# Nanobody design against a Xanthomonadaceae nuclear transport factor 2 family protein

The site on this nuclear transport factor 2 family protein from Xanthomonadaceae posed a problem of mixed chemistry. Its helices, strands and loops set acidic and basic side chains among small nonpolar ones, so a binder had to cover hydrophobic surface while accommodating both kinds of charge. All structures and binding outcomes described here were computed, and none was measured.

Target sequence: MSAVPLPSRHSETKLRRLNSEYVEAFLNSDVDWYERHLASDFRCILPDGSLIDRARFLAETRQAAGMKAFDVEDVTVQFEGDTAIVQARTVYEKADGGRGQSLYTDVWIGRDGRWQALLAHITAVSAGS

Starting nanobody: QVQLVESGGGLVQAGGSLRLSCAASGFTFSKKAMHWYRQAPGKEREWVAAIYTGGGGTHYADSVKGRFTISRDNAKNTVYLQMNSLKPEDTAVYYCNVKAVDDEATLRSYWGQGTQVTVSA

This is the structural model for those sequences.
């Protein structure tokens, strides 16, 4: 558990890098990175509303067939005690050549002397409706 | 600084073969998935193949499956695309691609300049 009650510039810089690395690891199927940075009780809510646990998330990452490019925009970081909330937009290329996007909220916790991802929540944006 | 340099393109008759190479530098190559894309004149860039690290294996677009083979040599920081049974429809500029976090903690998509493949009937 972190003993720091207020955010600092170094903490925000750390979380912004972790966020970028999280996305990079997903795009590269870097399961080792996730094994080091996901909390044991990590869960992910997918764009279709389904909830998957750490084991399923790692399995999906390992089988990263058909992965397409993401760009990440509009990253914000909020701190509340030992918790950090990272929000951002992913922008990707749809099959028809148009742009798609999703918003995500990731919850990180200070646990065992390091930041660990606890929850990822991805919402599809219906801009292509 | 991430750099990707494709080579091995050229003119080949239908049914022939070419092997493309992409030399990479500026990142930890062995930890990154590498991709090939192609772009034919007047068409959008399309994904062709990917090679992942660990258990992720290799993946191919349906249009090239069984004819193209992606491989990598981590000691040489090089990804390859072996293209067999080439068809005129394979004519395109071929690009390799990697996604990596840069020094400013921003995830970037990096592209090479491309190599032209022309398949004559």
């Amino acid at each position: 558990m972190s003993a720091v009650p207020l955010p600092s510039r170094h903490s925000e810089t750390k979380l912004r890098r972790l966020n970028s690395e999280y996305v990079e690891a997903f795009l590269n199927s870097d399961v080792d990175w996730y094994e080091r940075h996901l909390a044991s009780d990590f869960r992910c809510i997918l764009p279709d509303g389904s909830l998957i646990d750490r084991a399923r998330f790692l399995a999906e990452t390992r089988q990263a067939a058909g992965m397409k490019a993401f760009d990440v925009e509009d990253v914000t970081v909020q701190f509340e005690g030992d918790t950090a909330i990272v929000q951002a937009r992913t922008v990707y290329e749809k099959a028809d050549g148009g742009r798609g996007q999703s918003l995500y909220t990731d919850v990180w916790i200070g646990r065992d002397g390091r930041w660990q991802a606890l929850l990822a929540h991805i919402t599809a944006v219906s801009a292509g409706s | 600084q991430v750099q990707l340099v494709e080579s091995g393109g050229g003119l080949v008759q239908a049914g022939g073969s070419l092997r493309l190479s992409c030399a990479a530098s500026g990142f930890t190559f062995s930890k990154k998935a590498m991709h090939w894309y192609r772009q034919a004149p007047g068409k959008e860039r399309e994904w062709v193949a990917a090679i992942y690290t660990g258990g992720g294996g290799t993946h191919y677009a349906d249009s090239v499956k069984g004819r193209f083979t992606i491989s990598r040599d981590n000691a040489k920081n090089t990804v390859y695309l072996q293209m067999n049974s080439l068809k005129p429809e394979d004519t395109a500029v071929y690009y390799c691609n990697v996604k990596a976090v840069d020094d400013e903690a921003t995830l970037r998509s990096y592209w090479g300049q491309g190599t032209q493949v022309t398949v004559s009937a």

Numbering runs sequentially along each chain, without an antibody scheme. Every substitution was made in the nanobody, on the current lead, meaning the best design up to that step.

Step 1. With glycine in place of Ala105 in CDR3, the design ranked far higher and became the current lead. The backbone hydrogen bond to target Ser20 survived, while alanine's packing on target Arg17 was lost. Nanobody His59 also shifted from target Ala65 to Lys68. Glycine may have let the loop settle more comfortably against the helix, although the contacts alone did not explain so large a gain.

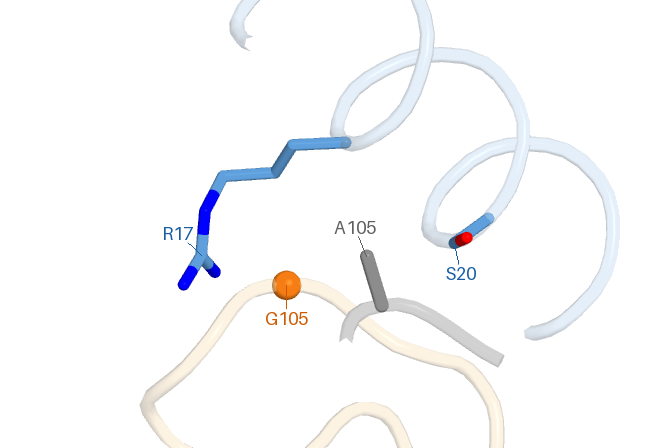
Glycine in place of Ala105 near target Arg17 and Ser20, with the old side chain gray, the new orange and target residues blue. Each close-up shows one of several predicted models, with close polar atoms joined by dashes; the text counts only contacts that most of the models share.

Step 2. Glutamate in place of Asp102 in CDR3 ranked far lower and was discarded. Aspartate had only grazed target Arg17, and glutamate could not be placed with confidence. Keeping the charge was not enough, but the structural cause remained uncertain.

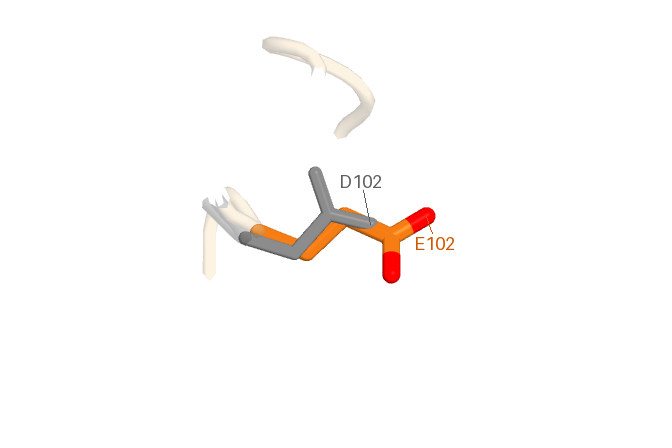
Glutamate in place of Asp102, with no target residue near enough to draw.

Step 3. Proline in place of Thr53 and aspartate in place of Gly55, both in CDR2, were together predicted to be helpful and were kept. Threonine had made no consistent contact, whereas proline packed on target Asn28, which nanobody Tyr52 released. Asp55 only brushed target Arg62, and the backbone of nanobody Asp102 gained a hydrogen bond to target Arg17. Proline may have steadied the loop, but neither substitution was tested alone.

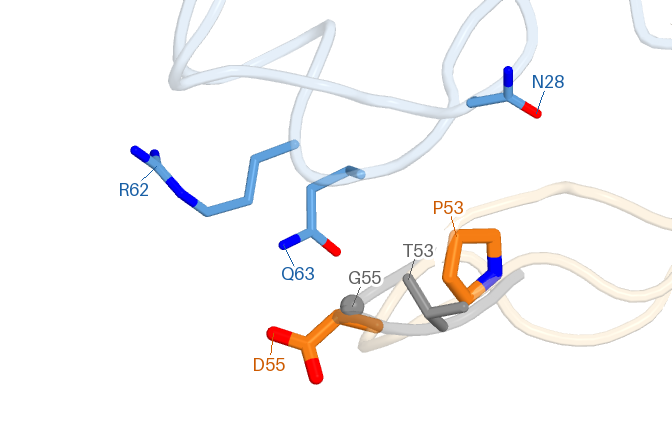
Proline in place of Thr53 and aspartate in place of Gly55, with target Asn28, Arg62 and Gln63.

Step 4. Methionine in place of Tyr52 in CDR2 ranked higher and was carried forward. Tyrosine had rested on target Ala64, and methionine reached Asn28 and Lys68 as well, although nanobody Asp102 lost its bond to target Arg17. A slimmer nonpolar side chain probably fitted this space better than an aromatic ring.

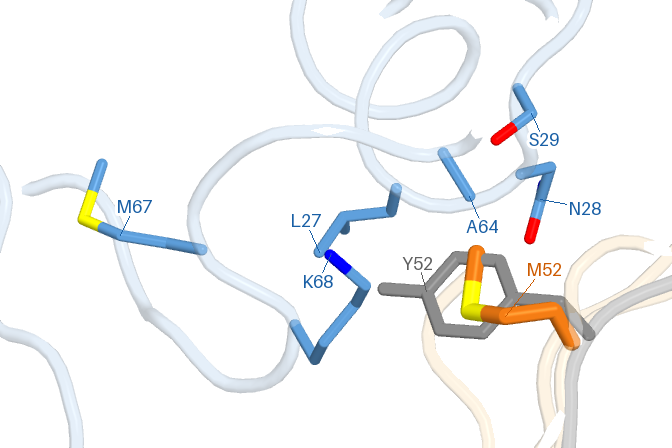
Methionine in place of Tyr52, near target Asn28, Ala64 and Lys68.

Step 5. Isoleucine in place of Met52, with glycine in place of Asp103 in CDR3, ranked higher and gave a new lead. Isoleucine packed only on target Ala64, so broader contact there was not required. Gly103 kept the hydrogen bond to target Arg17, which used the backbone and needed no acidic side chain. The gain could not be assigned to either substitution.

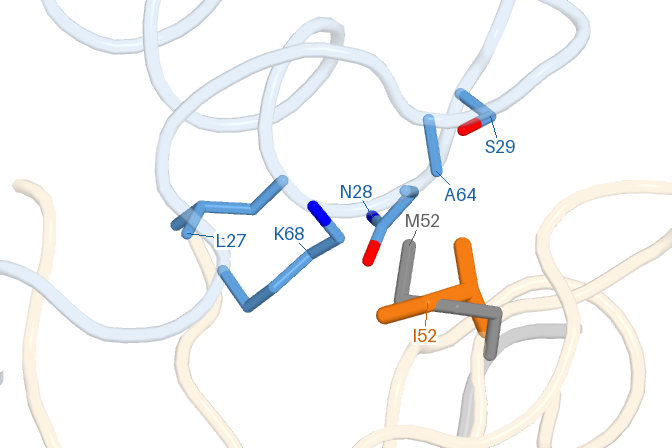
Isoleucine in place of Met52, near target Asn28, Ala64 and Lys68.

Step 6. Phenylalanine in place of Gly56 in CDR2, with serine in place of Ala100 in CDR3, was predicted to be harmful, and the lead stood. Glycine had skimmed target Arg62, Gln63 and Ala64, and the new ring packed on Arg62. Serine, like alanine, hardly reached target Glu24. Lost loop flexibility may have outweighed the added packing, but either substitution could have been responsible.

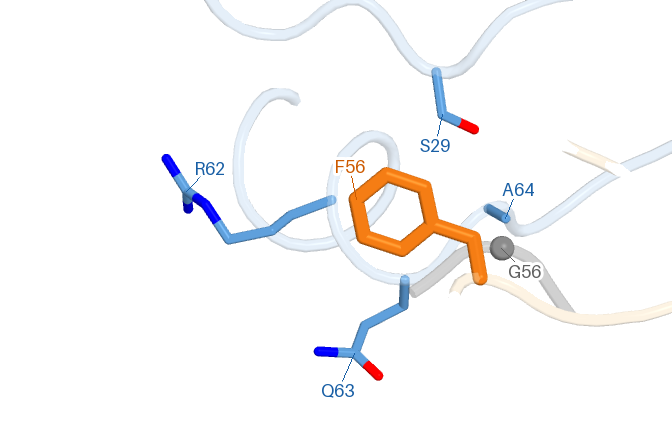
Phenylalanine in place of Gly56, near target Arg62, Gln63 and Ala64.

Step 7. With aspartate in place of Thr106 in CDR3, the design ranked far lower and was dropped. Both residues made only glancing contact with target Ser20, but distant contacts rearranged. Nanobody Ile52 left target Ala64, His59 moved from target Lys68 to Ala65, and Trp47 moved from target Ala69 to Lys68. Threonine may therefore have supported a loop shape that set the overall pose.

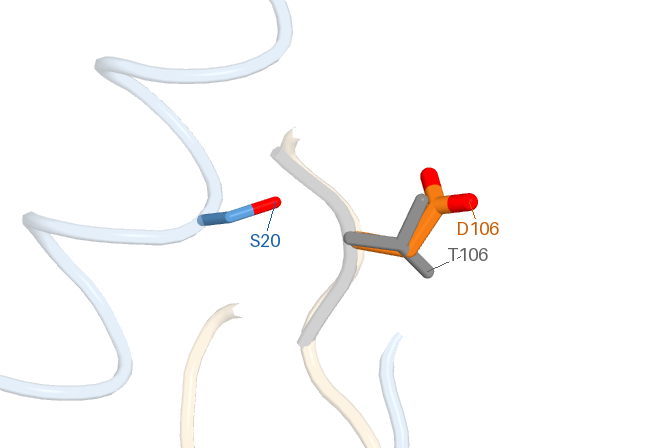
Aspartate in place of Thr106, beside target Ser20.

Step 8. Arginine in place of Lys32 in CDR1 ranked far lower, so lysine stayed. Both formed a salt bridge with target Glu24, and the variant even gained contacts elsewhere. The broader guanidinium group may have fitted poorly, though the contacts showed no clear cause.

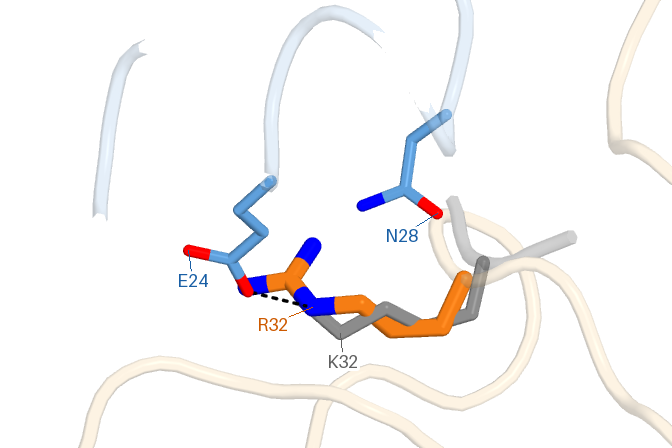
Arginine in place of Lys32, with target Glu24 and Asn28.

Step 9. Histidine in place of Leu107 in CDR3 was predicted to be very harmful and was rejected. Leucine had packed on target Val23 and Glu24, while histidine's position was uncertain. A polar ring was plausibly a poor match for valine and the carbon stem of glutamate.

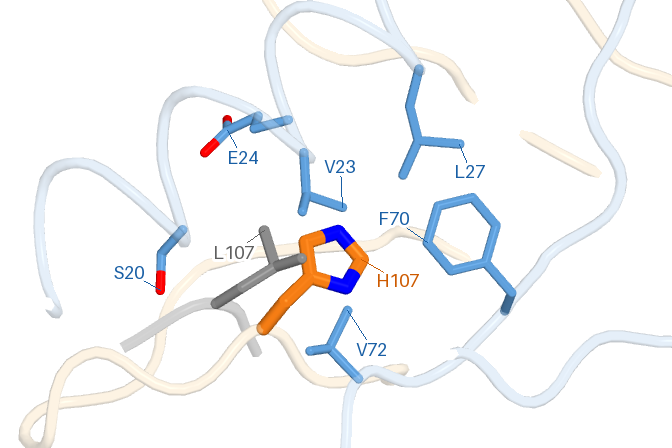
Histidine in place of Leu107, near target Val23, Glu24 and Leu27.

Step 10. Glutamine in place of Val101 in CDR3 ranked lower and was not kept. Valine had packed on target Ser20, Glu21 and Glu24, with a backbone hydrogen bond to Glu24. Glutamine hydrogen-bonded to Glu24 but lost the packing, and nanobody Gly103 lost its bond to target Arg17. Even this polar stretch of helix appeared to prefer a compact hydrophobic partner.

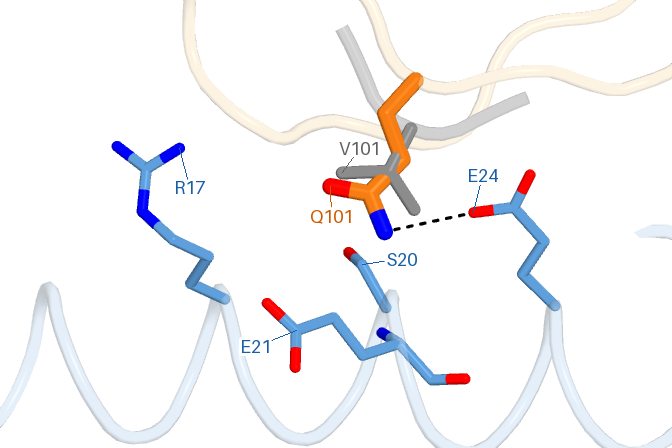
Glutamine in place of Val101, with target Arg17, Ser20, Glu21 and Glu24.

Step 11. The variant with aspartate in place of Ala50 in CDR2 ranked lower and was set aside. Alanine had no stable target contact, and aspartate merely approached target Lys68 and Ala69, forming no salt bridge. Packing on Lys68 passed from nanobody His59 to Ile52. The carboxylate may have lost access to water without gaining a partner.

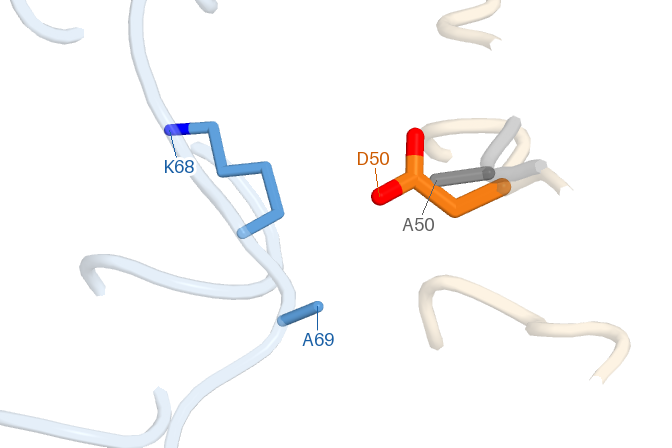
Aspartate in place of Ala50, near target Lys68 and Ala69.

Step 12. Leucine in place of Gly56 and leucine in place of Gly103 were jointly predicted to be harmful, and both glycines stayed. Leu56 only grazed target Asn28, Ser29 and Arg62, while Leu103 kept the backbone bond to target Arg17. Contacts appeared elsewhere in CDR3, but nanobody Ile52 lost target Ala64. As in step 6, bulk at position 56 accompanied a decline without being isolated as its cause.

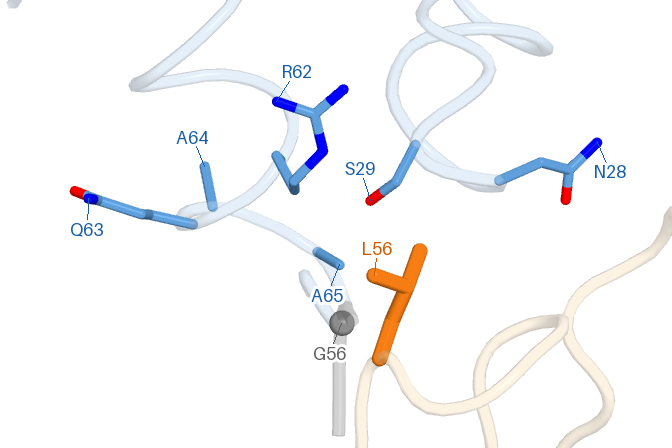
Leucine in place of Gly56, near target Asn28, Ser29, Arg62 and Ala64.

Step 13. Tyrosine in place of His35 in CDR1, with leucine in place of Ile52, ranked lower and left the lead unchanged. Tyrosine kept histidine's packing on target Ala69 and added a hydrogen bond to the backbone of target Lys68. Leucine, however, lay only loosely against target Ala64, and nanobody Trp47 and His59 lost their packing on target Ala69 and Lys68, respectively. The new bond apparently did not repay the looser fit.

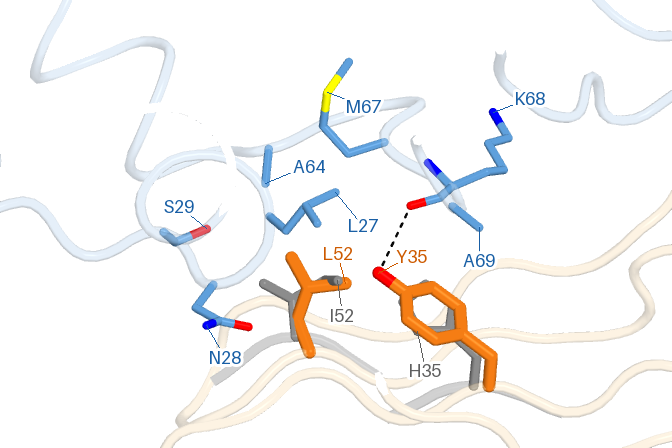
Tyrosine in place of His35 and leucine in place of Ile52, with target Ala64, Lys68 and Ala69.

Step 14. Tyrosine in place of Ile52, restoring the starting residue, ranked far lower and was discarded. Isoleucine had packed on target Ala64, whereas tyrosine covered Leu27, Ala64 and Lys68 and hydrogen-bonded to the Lys68 backbone. These extra contacts did not account for the result, but together with step 4 it suggested that the ring was too bulky.

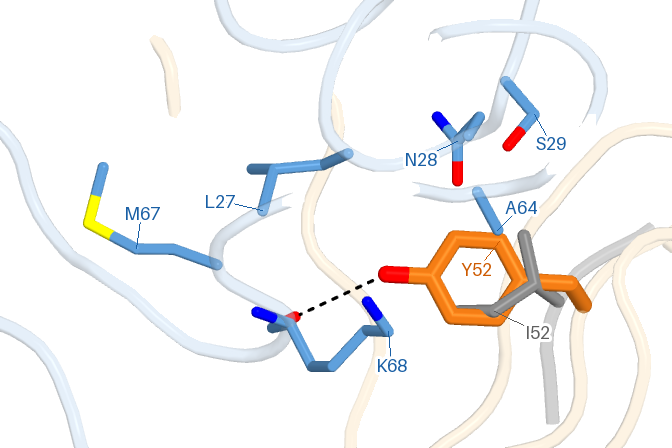
Tyrosine in place of Ile52, with target Leu27, Ala64 and Lys68.

Step 15. With glutamine in place of Gly103 and arginine in place of Gly105, the design ranked lower and was dropped. The backbone bonds from these positions to target Arg17 and Ser20 disappeared, and nanobody Val101 lost its packing on target Glu21. Arg105 lay against target Arg17, bringing like charges together. Repulsion and a disturbed loop were both plausible causes.

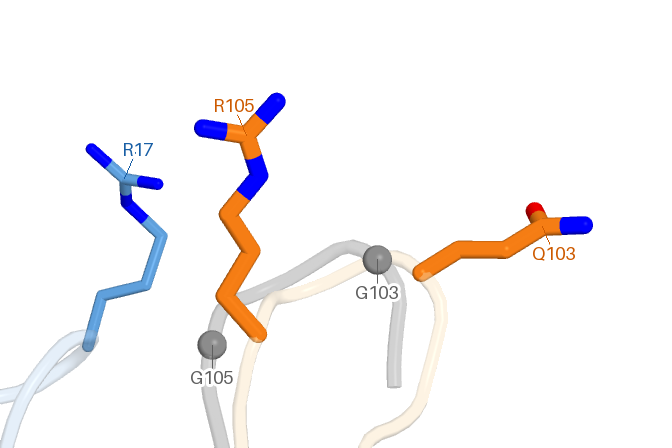
Glutamine in place of Gly103 and arginine in place of Gly105, with target Arg17.

Step 16. Arginine in place of Ile52 and aspartate in place of Lys99 in CDR3 were predicted to be very harmful as a pair, and neither was kept. Arginine exchanged packing on target Ala64 for a hydrogen bond to its backbone. Asp99 still packed on target Leu27 but lacked lysine's salt bridge with target Asp71. Nanobody His35 and Trp47 also left target Ala69. Either the charge reversal or the loss of a nonpolar residue could have unsettled this region.

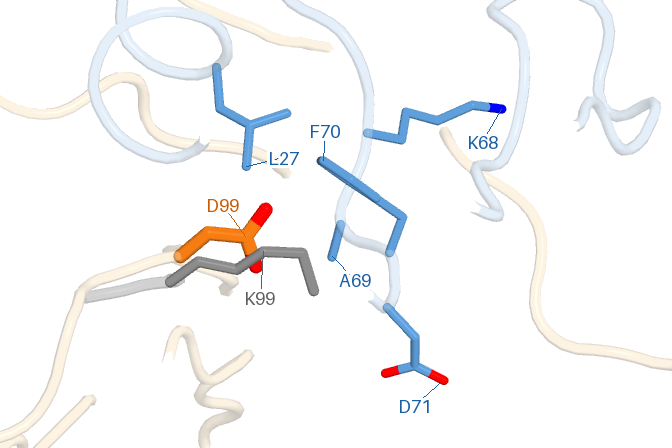
Aspartate in place of Lys99, near target Leu27, Ala69 and Asp71.

Step 17. Lysine in place of Ser109 in CDR3 ranked lower and was rejected. Serine had scarcely reached target Asp71, and lysine formed a salt bridge with it. However, nanobody His35 and Trp47 lost their packing on target Ala69, and Trp47 also left target Glu93. Since nanobody Lys99 already paired with Asp71 in the lead, another bridge may not have been worth the shift.

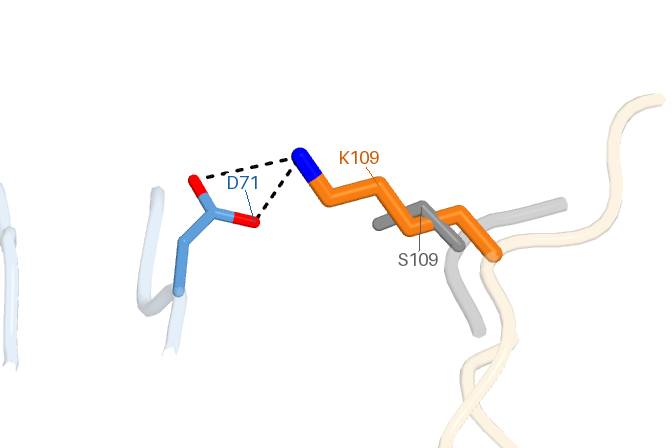
Lysine in place of Ser109, with target Asp71.

The best design overall came from step 5 and carried Ile52, Pro53, Asp55, Gly103 and Gly105. It ranked far higher than the start, and its interface was predicted with confidence.

Final nanobody: QVQLVESGGGLVQAGGSLRLSCAASGFTFSKKAMHWYRQAPGKEREWVAAIIPGDGGTHYADSVKGRFTISRDNAKNTVYLQMNSLKPEDTAVYYCNVKAVDGEGTLRSYWGQGTQVTVSA

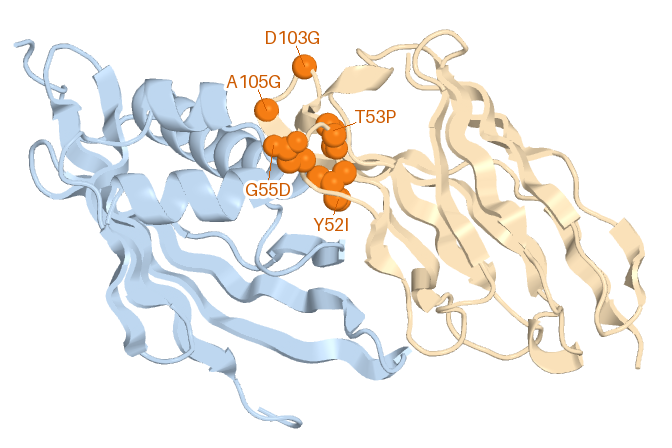
The final complex, with the target pale blue, the nanobody pale orange and side chains differing from the start as orange spheres.

Along the target helix, the predictions favored aliphatic side chains from the nanobody: Val101 against target Ser20, Glu21 and Glu24, and Leu107 against target Val23 and Glu24. Glycines at 103 and 105 sufficed for backbone bonds to target Arg17 and Ser20. Nanobody Lys32 and Lys99 paired with target Glu24 and Asp71, respectively.

Elsewhere, the favored design had a compact nonpolar residue at 52 on target Ala64, with Pro53 and the Ala33 backbone meeting target Asn28. Nanobody His35, Tyr37, Trp47 and His59 covered target Lys68, Ala69 and Glu93, and framework Asp62 met target Ala95 and Asp96.

The predictions disfavored tyrosine at 52, polar residues at 101 or 107, aspartate at 50 or 106, lysine at 109, and even conservative swaps at 32 and 102. Bulk at 56, arginine at 105 and an acid at 99 were also suspect, though tested only in pairs. Added hydrogen bonds or salt bridges did not improve predicted binding when they displaced existing packing.